Q: A lone tryptophan sits among helices and loops rich in charged residues. That is the site to be covered on a DUF6415 family natural product biosynthesis protein from Streptomyces.

The target sequence: MTATRPGVDAMEVHALITEALGATGVLPPHARLAELDEQLREEINRLIPIVRDKSDHTELRSRDWYALQQAADHAEDSLTYKLDEQPLAGALHVAELARRLCALQQAEGAKA

The starting binder, a 78-residue miniprotein: SEEEGGEPSPEQKERIKRELMRIMAFLIKFIFRAKSPKGLALLKEQLEKIKNAKPKNMKEAKAAREESRRVVEEAVAQ

Predicted starting complex, target first:
């Protein structure tokens, strides 16, 4: 157990990720996909600067530095796409955001 | 590890350059997807600011990154 955040429940984030990763199988209605999209973006936006700050204290061009930068870069790229109105494309999108969030969480914890 | 006094080393200069290039790439992606004329204008103005920026250390480069993130948030809200 690590002290991680003011005001955000780690169990809520885990549940969010779990639901989003399963979205292509469940195919939730668009309204639910929109809620997942918003919540995933919020957490991704919170973690990106944390991961980038850790890379500032990591040896330039080391394996670890590259992994930190890549996690942040991939997450930022995913933020540039909008939730698709087509149900399967929307589900694929939120599942991708969830995978990027998982990678950010892993990158954040790997240095602690 | 926190502040860099004086002149940046070659490695630090490279970190600064890469950060600026990533900020520009970030802004450009939002520019291509902008839906609001006001949001687009904010993003283009920030891009020009970053293109002309001369941060002296990573602290200043990080401040530019944070400013650009705030500009994106405002632009999307437009």
């Amino acid at each position: 157990m690590t002290a991680t955040r003011p005001g955000v429940d780690a169990m809520e984030v885990h549940a969010l990720i779990t639901e989003a990763l399963g979205a292509t199988g469940v195919l939730p209605p668009h309204a639910r996909l929109a809620e997942l999209d918003e919540q995933l973006r919020e957490e991704i936006n919170r973690l990106i600067p944390i991961v980038r700050d850790k890379s500032d204290h990591t040896e330039l061009r080391s394996r670890d530095w590259y992994a930190l930068q890549q996690a942040a870069d991939h997450a930022e790229d995913s933020l540039t796409y909008k939730l698709d109105e087509q149900p399967l494309a929307g589900a694929l999108h939120v599942a991708e955001l969830a995978r990027r969030l998982c990678a950010l969480q892993q990158a954040e914890g790997a240095k602690a | 590890s926190e502040e860099e006094g004086g002149e940046p080393s070659p490695e630090q200069k490279e970190r600064i350059k890469r950060e600026l290039m990533r900020i520009m790439a970030f802004l450009i992606k939002f520019i291509f997807r902008a839906k609001s004329p006001k949001g687009l204008a904010l993003l283009k103005e920030q891009l020009e600011k970053i293109k002309n920026a001369k941060p002296k250390n990573m602290k200043e480069a990080k401040a530019a990154r944070e400013e650009s993130r705030r500009v994106v948030e405002e632009a999307v809200a437009q």

What kind of evidence is there?

A: Every structure and binding outcome here is computed rather than measured. Mutations are always in the binder, and each variant is compared with the parent, the best design so far.

Q: The start has no reliable pose, so its residues have no known partners. Should I prioritize glutamate 11 to leucine, glutamate 14 to tyrosine and phenylalanine 26 to leucine, all in the first helix?

A: No, predicted binding falls. The variant has no reliable pose either, so contacts cannot explain why.

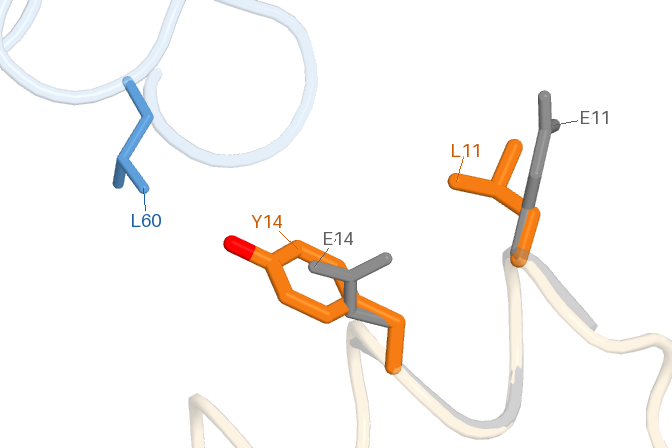
Glutamate 14 to tyrosine and glutamate 11 to leucine near target Leu60, with old side chains overlaid in gray, new ones in orange and target residues in blue. The close-ups each come from a single predicted structure, whose polar contacts are dashed; only those that persist from model to model count as bonds in the text.

Q: What would you expect from glutamate 14 to phenylalanine and lysine 17 to tyrosine, with asparagine 57 to serine in a loop?

A: Probably weaker binding than predicted for the start. Adding aromatic rings at these positions still leaves the binder without a settled placement.

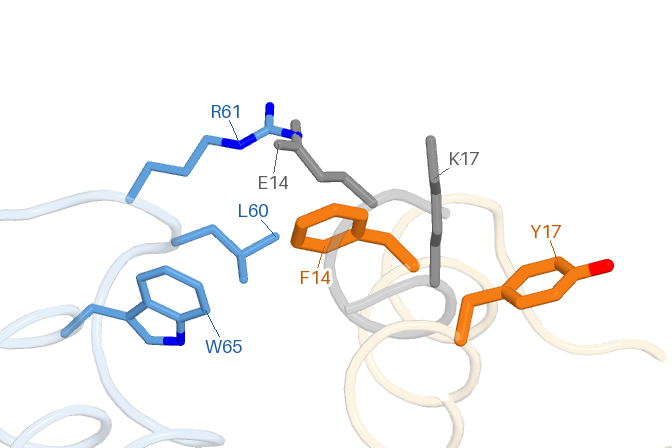
Glutamate 14 to phenylalanine and lysine 17 to tyrosine, with target Leu60, Arg61 and Trp65.

Q: Is it true that arginine 33 to valine and lysine 35 to glycine, at the first helix's end and the loop beyond, leave binding unaffected?

A: No, it is predicted to drop. Again there is no dependable pose to interpret, and the start remains the parent.

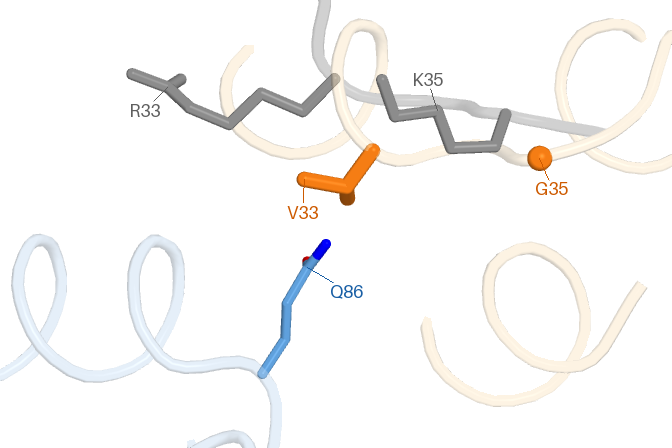
Arginine 33 to valine and lysine 35 to glycine, overlaid near target Gln86.

Q: Should I prioritize lysine 17 to glycine and arginine 18 to phenylalanine, plus alanine 64 to leucine in the third helix?

A: Yes, predicted binding rises, and this becomes the parent. A pose emerges with Phe18 against target Leu60, Arg61 and Trp65, while Gly17 and Leu64 make no lasting contact. A ring plausibly suits this largely nonpolar patch better than an arginine that could repel target Arg61, though the three mutations share the credit.

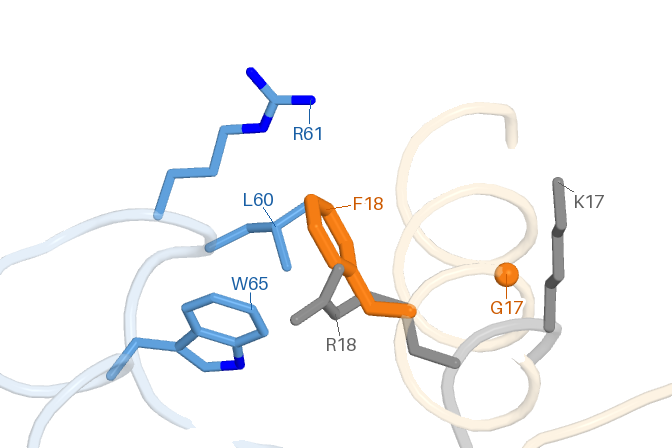
Arginine 18 to phenylalanine and lysine 17 to glycine, with target Leu60, Arg61 and Trp65.

Q: Binder Phe30 rests on target Thr80, while loop residues Lys54 and Pro55 have no regular partner. What would phenylalanine 30 to leucine, lysine 54 to asparagine and proline 55 to alanine do?

A: Probably strengthen binding greatly, by the predictions, so all three carry forward. Leu30 still rests on Thr80, and the loop residues stay uninvolved. Binder Arg33 trades a hydrogen bond to target Tyr81 for one to the backbone of Thr80. The smaller leucine may let the helix settle better, but the loop could matter too.

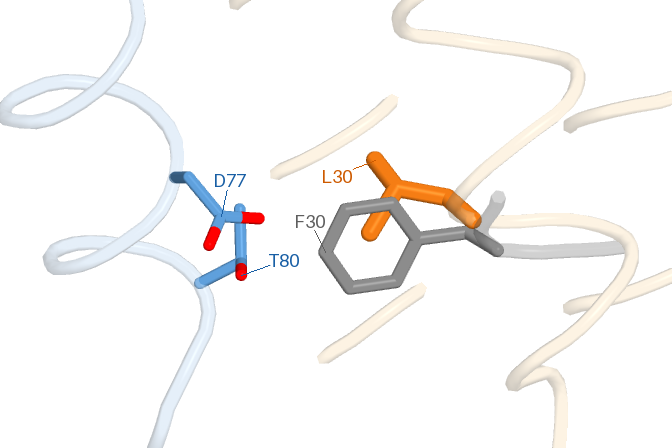
Phenylalanine 30 to leucine, with target Asp77 and Thr80.

Q: Binder Arg33 now forms a salt bridge with target Asp77, hydrogen-bonds to Thr80 and leans on Tyr81. Binder Glu19 grazes target Gln69, and Val76 grazes target Thr80 and Lys82. Is binding unaffected by glutamate 19 to lysine, arginine 33 to lysine and valine 76 to threonine?

A: No, predicted binding drops sharply, and the pose becomes unreliable. Lysine keeps the charge but lacks arginine's broad, flat hydrogen-bonding group, which makes position 33 a likely suspect.

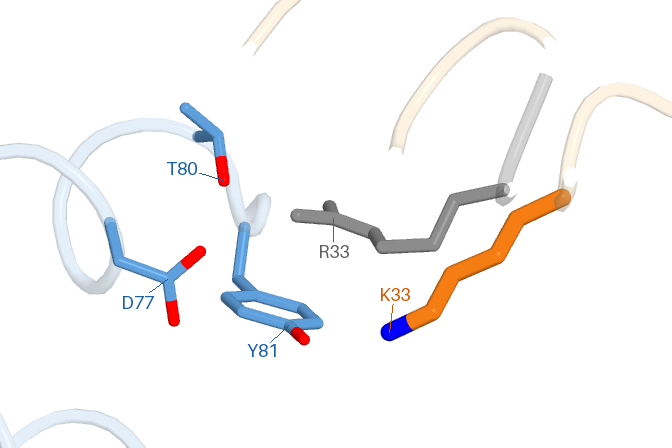
Arginine 33 to lysine, laid onto the parent's pose beside target Asp77, Thr80 and Tyr81.

Q: In the third helix, binder Arg69 hydrogen-bonds to target Asn45 and pairs with target Glu76. Should I prioritize arginine 69 to glutamate, along with arginine 33 to valine and valine 76 to isoleucine?

A: No, predicted binding falls steeply. Val33 loses hold of the target, and Glu69 puts a negative charge beside target Glu76. Ile76 meets target Lys82 through packing and a backbone hydrogen bond, which apparently cannot offset losing both arginines.

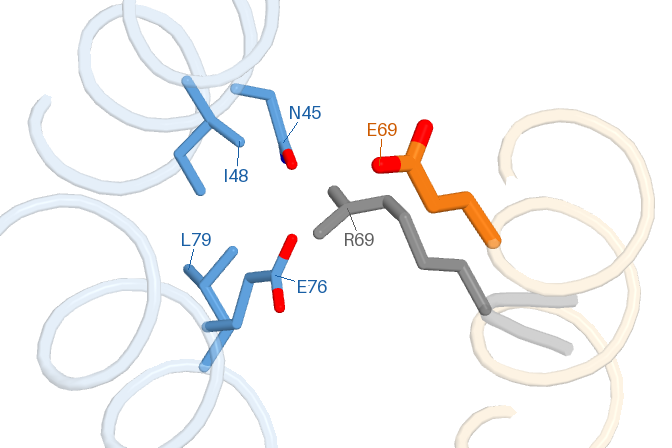
Arginine 69 to glutamate, with target Asn45, Ile48, Glu76 and Leu79.

Q: Binder Glu2 lies near the like-charged target Asp56, which Met58 brushes, and binder Lys29 just reaches target Asp77. What do you expect from glutamate 2 to glutamine, lysine 29 to alanine and methionine 58 to glutamine?

A: Much weaker predicted binding, with no trustworthy pose. Such light contacts hardly explain it, although Lys29 may supply useful positive charge near Asp77.

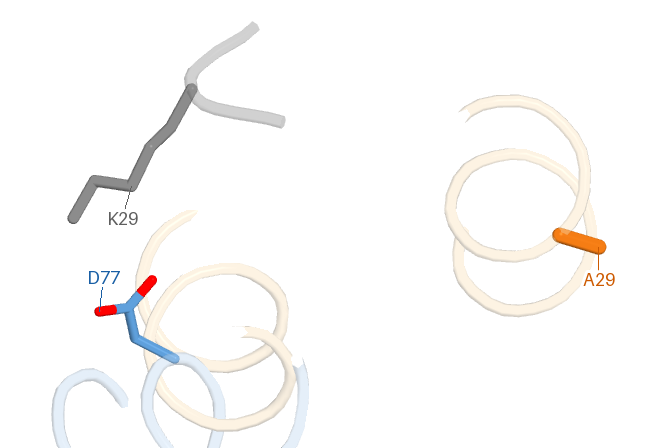
Lysine 29 to alanine, laid onto the parent's pose beside target Asp77.

Q: Binder Phe26 lies against target Glu76 and Thr80, Leu30 against Thr80, and Ala77 skims target Lys82. Would phenylalanine 26 to histidine, leucine 30 to asparagine and alanine 77 to glycine leave binding alone?

A: No, it is expected to drop a long way. His26 and Asn30 only graze their partners, Gly77 loses touch, and binder Arg69 loses its salt bridge with target Glu76. Despite the nearby acids, the surface around Thr80 seems to want nonpolar cover.

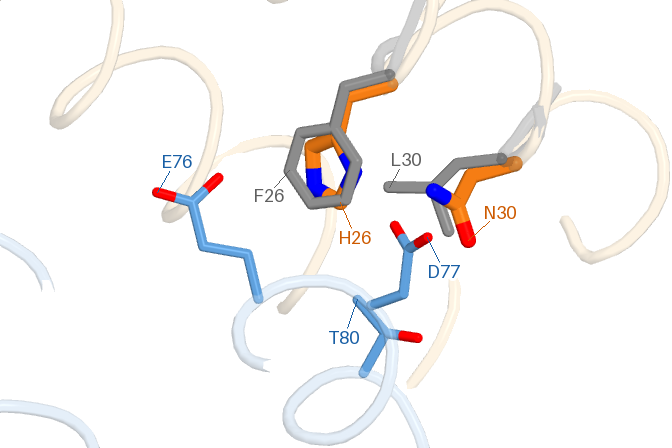
Phenylalanine 26 to histidine and leucine 30 to asparagine, with target Glu76, Asp77 and Thr80.

Q: Binder Arg15 hydrogen-bonds to the backbone of target Ser55 and Thr58 and lies along Leu60. Should I prioritize arginine 15 to lysine, with arginine 33 to phenylalanine and alanine 77 to tryptophan?

A: No, predicted binding falls heavily, and no dependable pose remains. Phenylalanine cannot reproduce Arg33's polar bonds, and lysine may bridge backbone oxygens less well than arginine. The bulky tryptophan could also contribute.

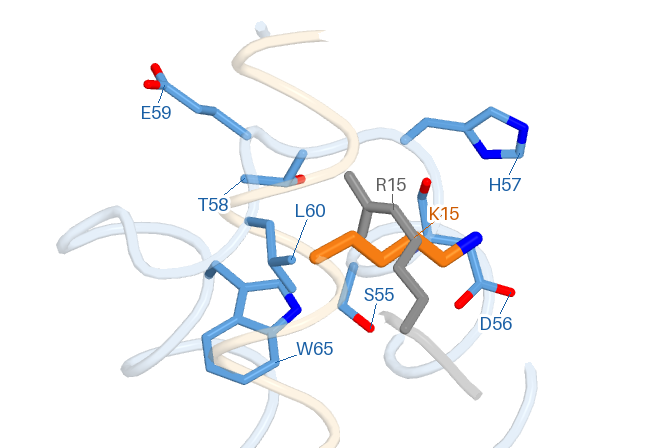
Arginine 15 to lysine, laid onto the parent's pose beside target Ser55 through Leu60 and Trp65.

Q: Binder Arg70 has no regular partner, and Val76 touches the target only lightly. What would arginine 70 to glutamate and valine 76 to alanine do?

A: Probably weaken binding greatly, as the model can no longer place the binder reliably. The contacts don't account for that, though added negative charge may be unwelcome at this acidic site.

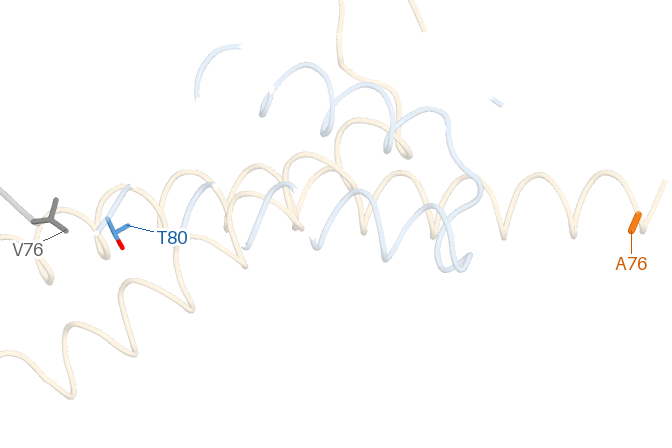
Valine 76 to alanine, laid onto the parent's pose beside target Thr80.

Q: Binder Glu14, like Arg15, rests on target Leu60. Is binding indifferent to glutamate 14 to methionine, arginine 15 to glutamine and arginine 33 to tyrosine?

A: No, a large drop is predicted, and the pose is again uncertain. Glutamine and tyrosine can form hydrogen bonds but carry no charge, so they probably substitute poorly for the arginines at either end of this helix.

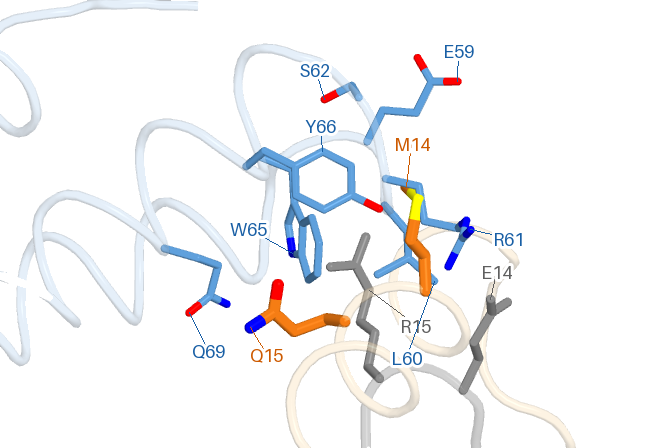
Arginine 15 to glutamine and glutamate 14 to methionine, laid onto the parent's pose near target Leu60, Arg61 and Trp65.

Q: Neither binder Met21 nor Glu73 keeps contact with the target. Should I prioritize methionine 21 to isoleucine and glutamate 73 to arginine?

A: Yes, predicted binding rises, making this the parent. Neither new residue makes steady contact, and binder Arg65 even loses a salt bridge with target Glu76. The contacts offer no explanation, but a more positive binder may suit the acidic surface.

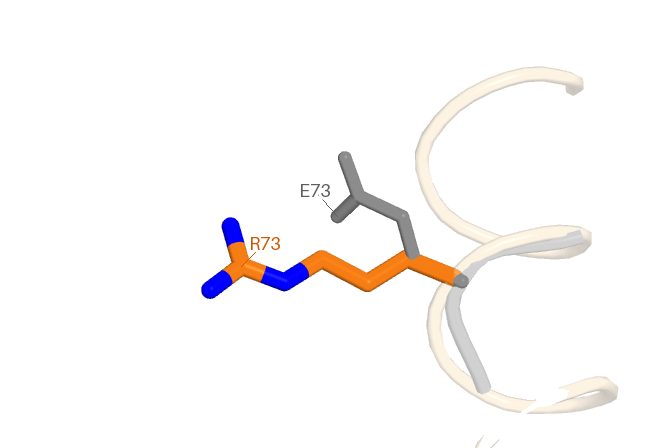
Glutamate 73 to arginine, with no target residue close enough to draw.

Q: Binder Phe18 covers target Leu60, Arg61 and Trp65, Phe26 covers target Glu76 and Thr80, and Val76 makes a backbone hydrogen bond to target Lys82. What do you expect from phenylalanine 18 to leucine, phenylalanine 26 to methionine and valine 76 to phenylalanine?

A: Weaker predicted binding. Leu18 keeps Leu60 and Arg61 but misses Trp65, and Met26 only brushes Glu76. Phe76 settles on Thr80 and binder Arg69 reaches target Ile48, while Arg33 loses its bond to Thr80's backbone. Nonpolar character alone seems insufficient at 18 and 26, where rings cover more surface.

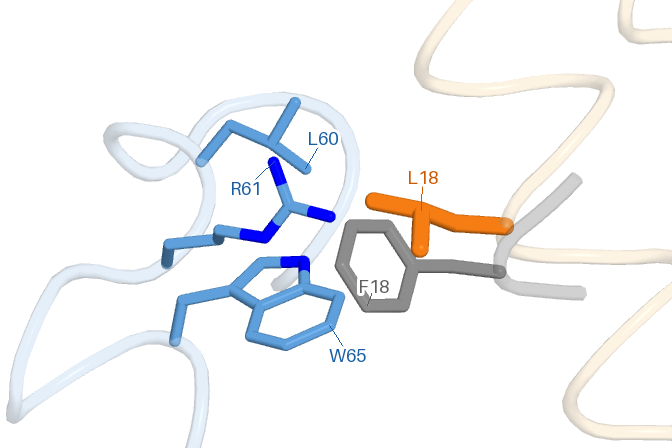
Phenylalanine 18 to leucine, with target Leu60, Arg61 and Trp65.

Q: Binder Arg22 pairs with target Asp73 and hydrogen-bonds to Gln69, though it sits near the positive Arg52. Binder Arg15 still holds the target backbone. Do arginine 15 to lysine and arginine 22 to lysine leave binding unchanged?

A: No, predicted binding drops sharply, and the pose is lost. Charge is preserved, so arginine's reach and hydrogen-bonding geometry probably matter at one or both positions.

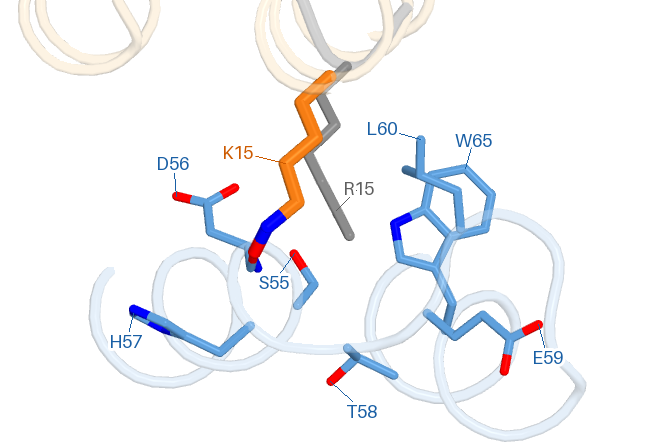
Arginine 15 to lysine, with target Ser55 through Leu60 and Trp65.

Q: Binder Arg65 lies against target Arg52 despite their like charges. Should I prioritize arginine 65 to methionine, with phenylalanine 26 to valine at target Glu76 and Thr80?

A: No, predicted binding falls a great deal. Met65 makes no lasting contact, and Val26 just skims Thr80. Contacts shift elsewhere too: binder Glu11 meets target Leu60, but Arg33 loses its salt bridge to target Asp77, and Arg69 its bond to target Asn45. Phe26's bulk may help seat the whole interface.

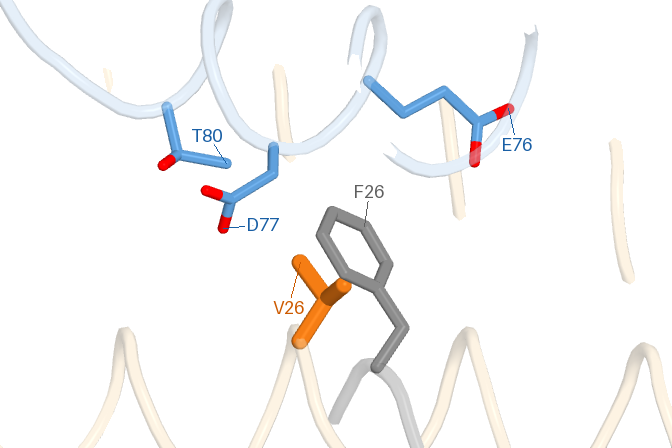
Phenylalanine 26 to valine, with target Glu76, Asp77 and Thr80.

Q: Binder Gly5 and Pro8, in the opening loop, and Gln46, in the second helix, have no steady target partners. What would glycine 5 to glutamate, proline 8 to valine and glutamine 46 to methionine do?

A: Probably strengthen binding, according to the model, and this becomes the parent. None makes steady contact, so the effect is presumably indirect. Binder Arg15 gains a hydrogen bond to target Asp56's backbone, Glu19 replaces Arg22 at target Gln69, and Arg22 settles against target Arg52. Binder Phe18 comes off target Leu60.

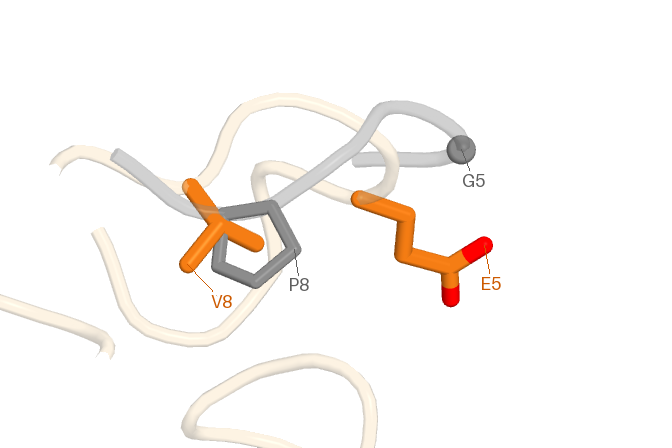
Glycine 5 to glutamate and proline 8 to valine, with no target residue close enough to draw.

Q: Binder Ala25 has no regular partner, and Leu30 rests on target Thr80. Are alanine 25 to valine and leucine 30 to alanine neutral?

A: No, binding is predicted to drop. Val25 stays uninvolved and Ala30 still meets Thr80, as binder Arg33 now does more closely. However, the newly gained contacts of binder Arg15, Glu19 and Arg22 disappear. Alanine may be too small to keep the helix positioned.

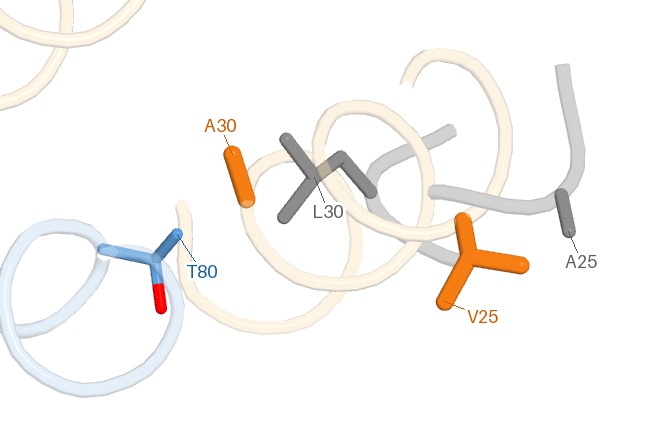
Leucine 30 to alanine and alanine 25 to valine, with target Thr80.

Q: Which design comes out best?

A: The parent that gains Glu5, Val8 and Met46, on top of Gly17, Phe18, Leu64, Leu30, Asn54, Ala55, Ile21 and Arg73. Its modelled interface is confident, and its predicted binding is far better than the start's.

Its sequence: SEEEEGEVSPEQKERIGFELIRIMAFLIKLIFRAKSPKGLALLKEMLEKIKNANAKNMKEAKALREESRRVVREAVAQ

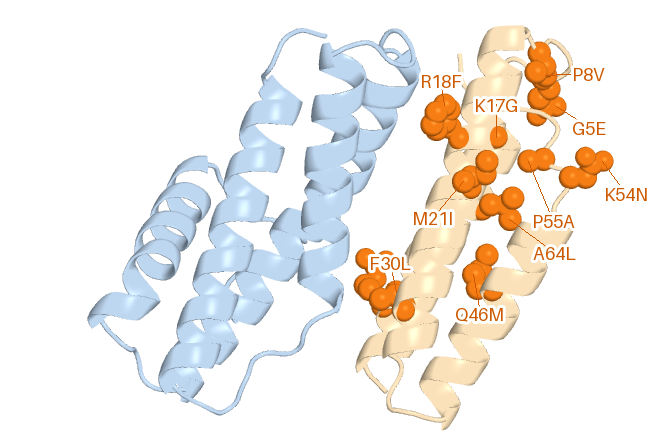
The final complex, with the target pale blue, the binder pale orange and side chains that differ from the start as orange spheres.

Q: What does this target want from a binder?

A: The predictions favor a few nonpolar anchors surrounded by arginines. On the binder's first helix, that means phenylalanine at 18 against target Trp65, phenylalanine at 26 across target Glu76, Asp77 and Thr80, and a medium-sized leucine at 30 on Thr80. Binder Arg15 holds the backbone of target Ser55, Asp56 and Thr58. Binder Arg22 pairs with target Asp73 and Glu76, while Lys29 and Arg33 pair with target Asp77.

On the third helix, binder Lys62 and Arg65 pair with target Asp56, Arg69 bridges target Asn45 and Glu76, and Arg73 also reaches Asn45 in the final model.

The predictions disfavor replacing the arginines at 15, 22 or 33, even with lysine, putting smaller or polar side chains at 18, 26 or 30, and placing an acid opposite target Glu76. Because the mutations come in groups, each single-position preference remains an inference.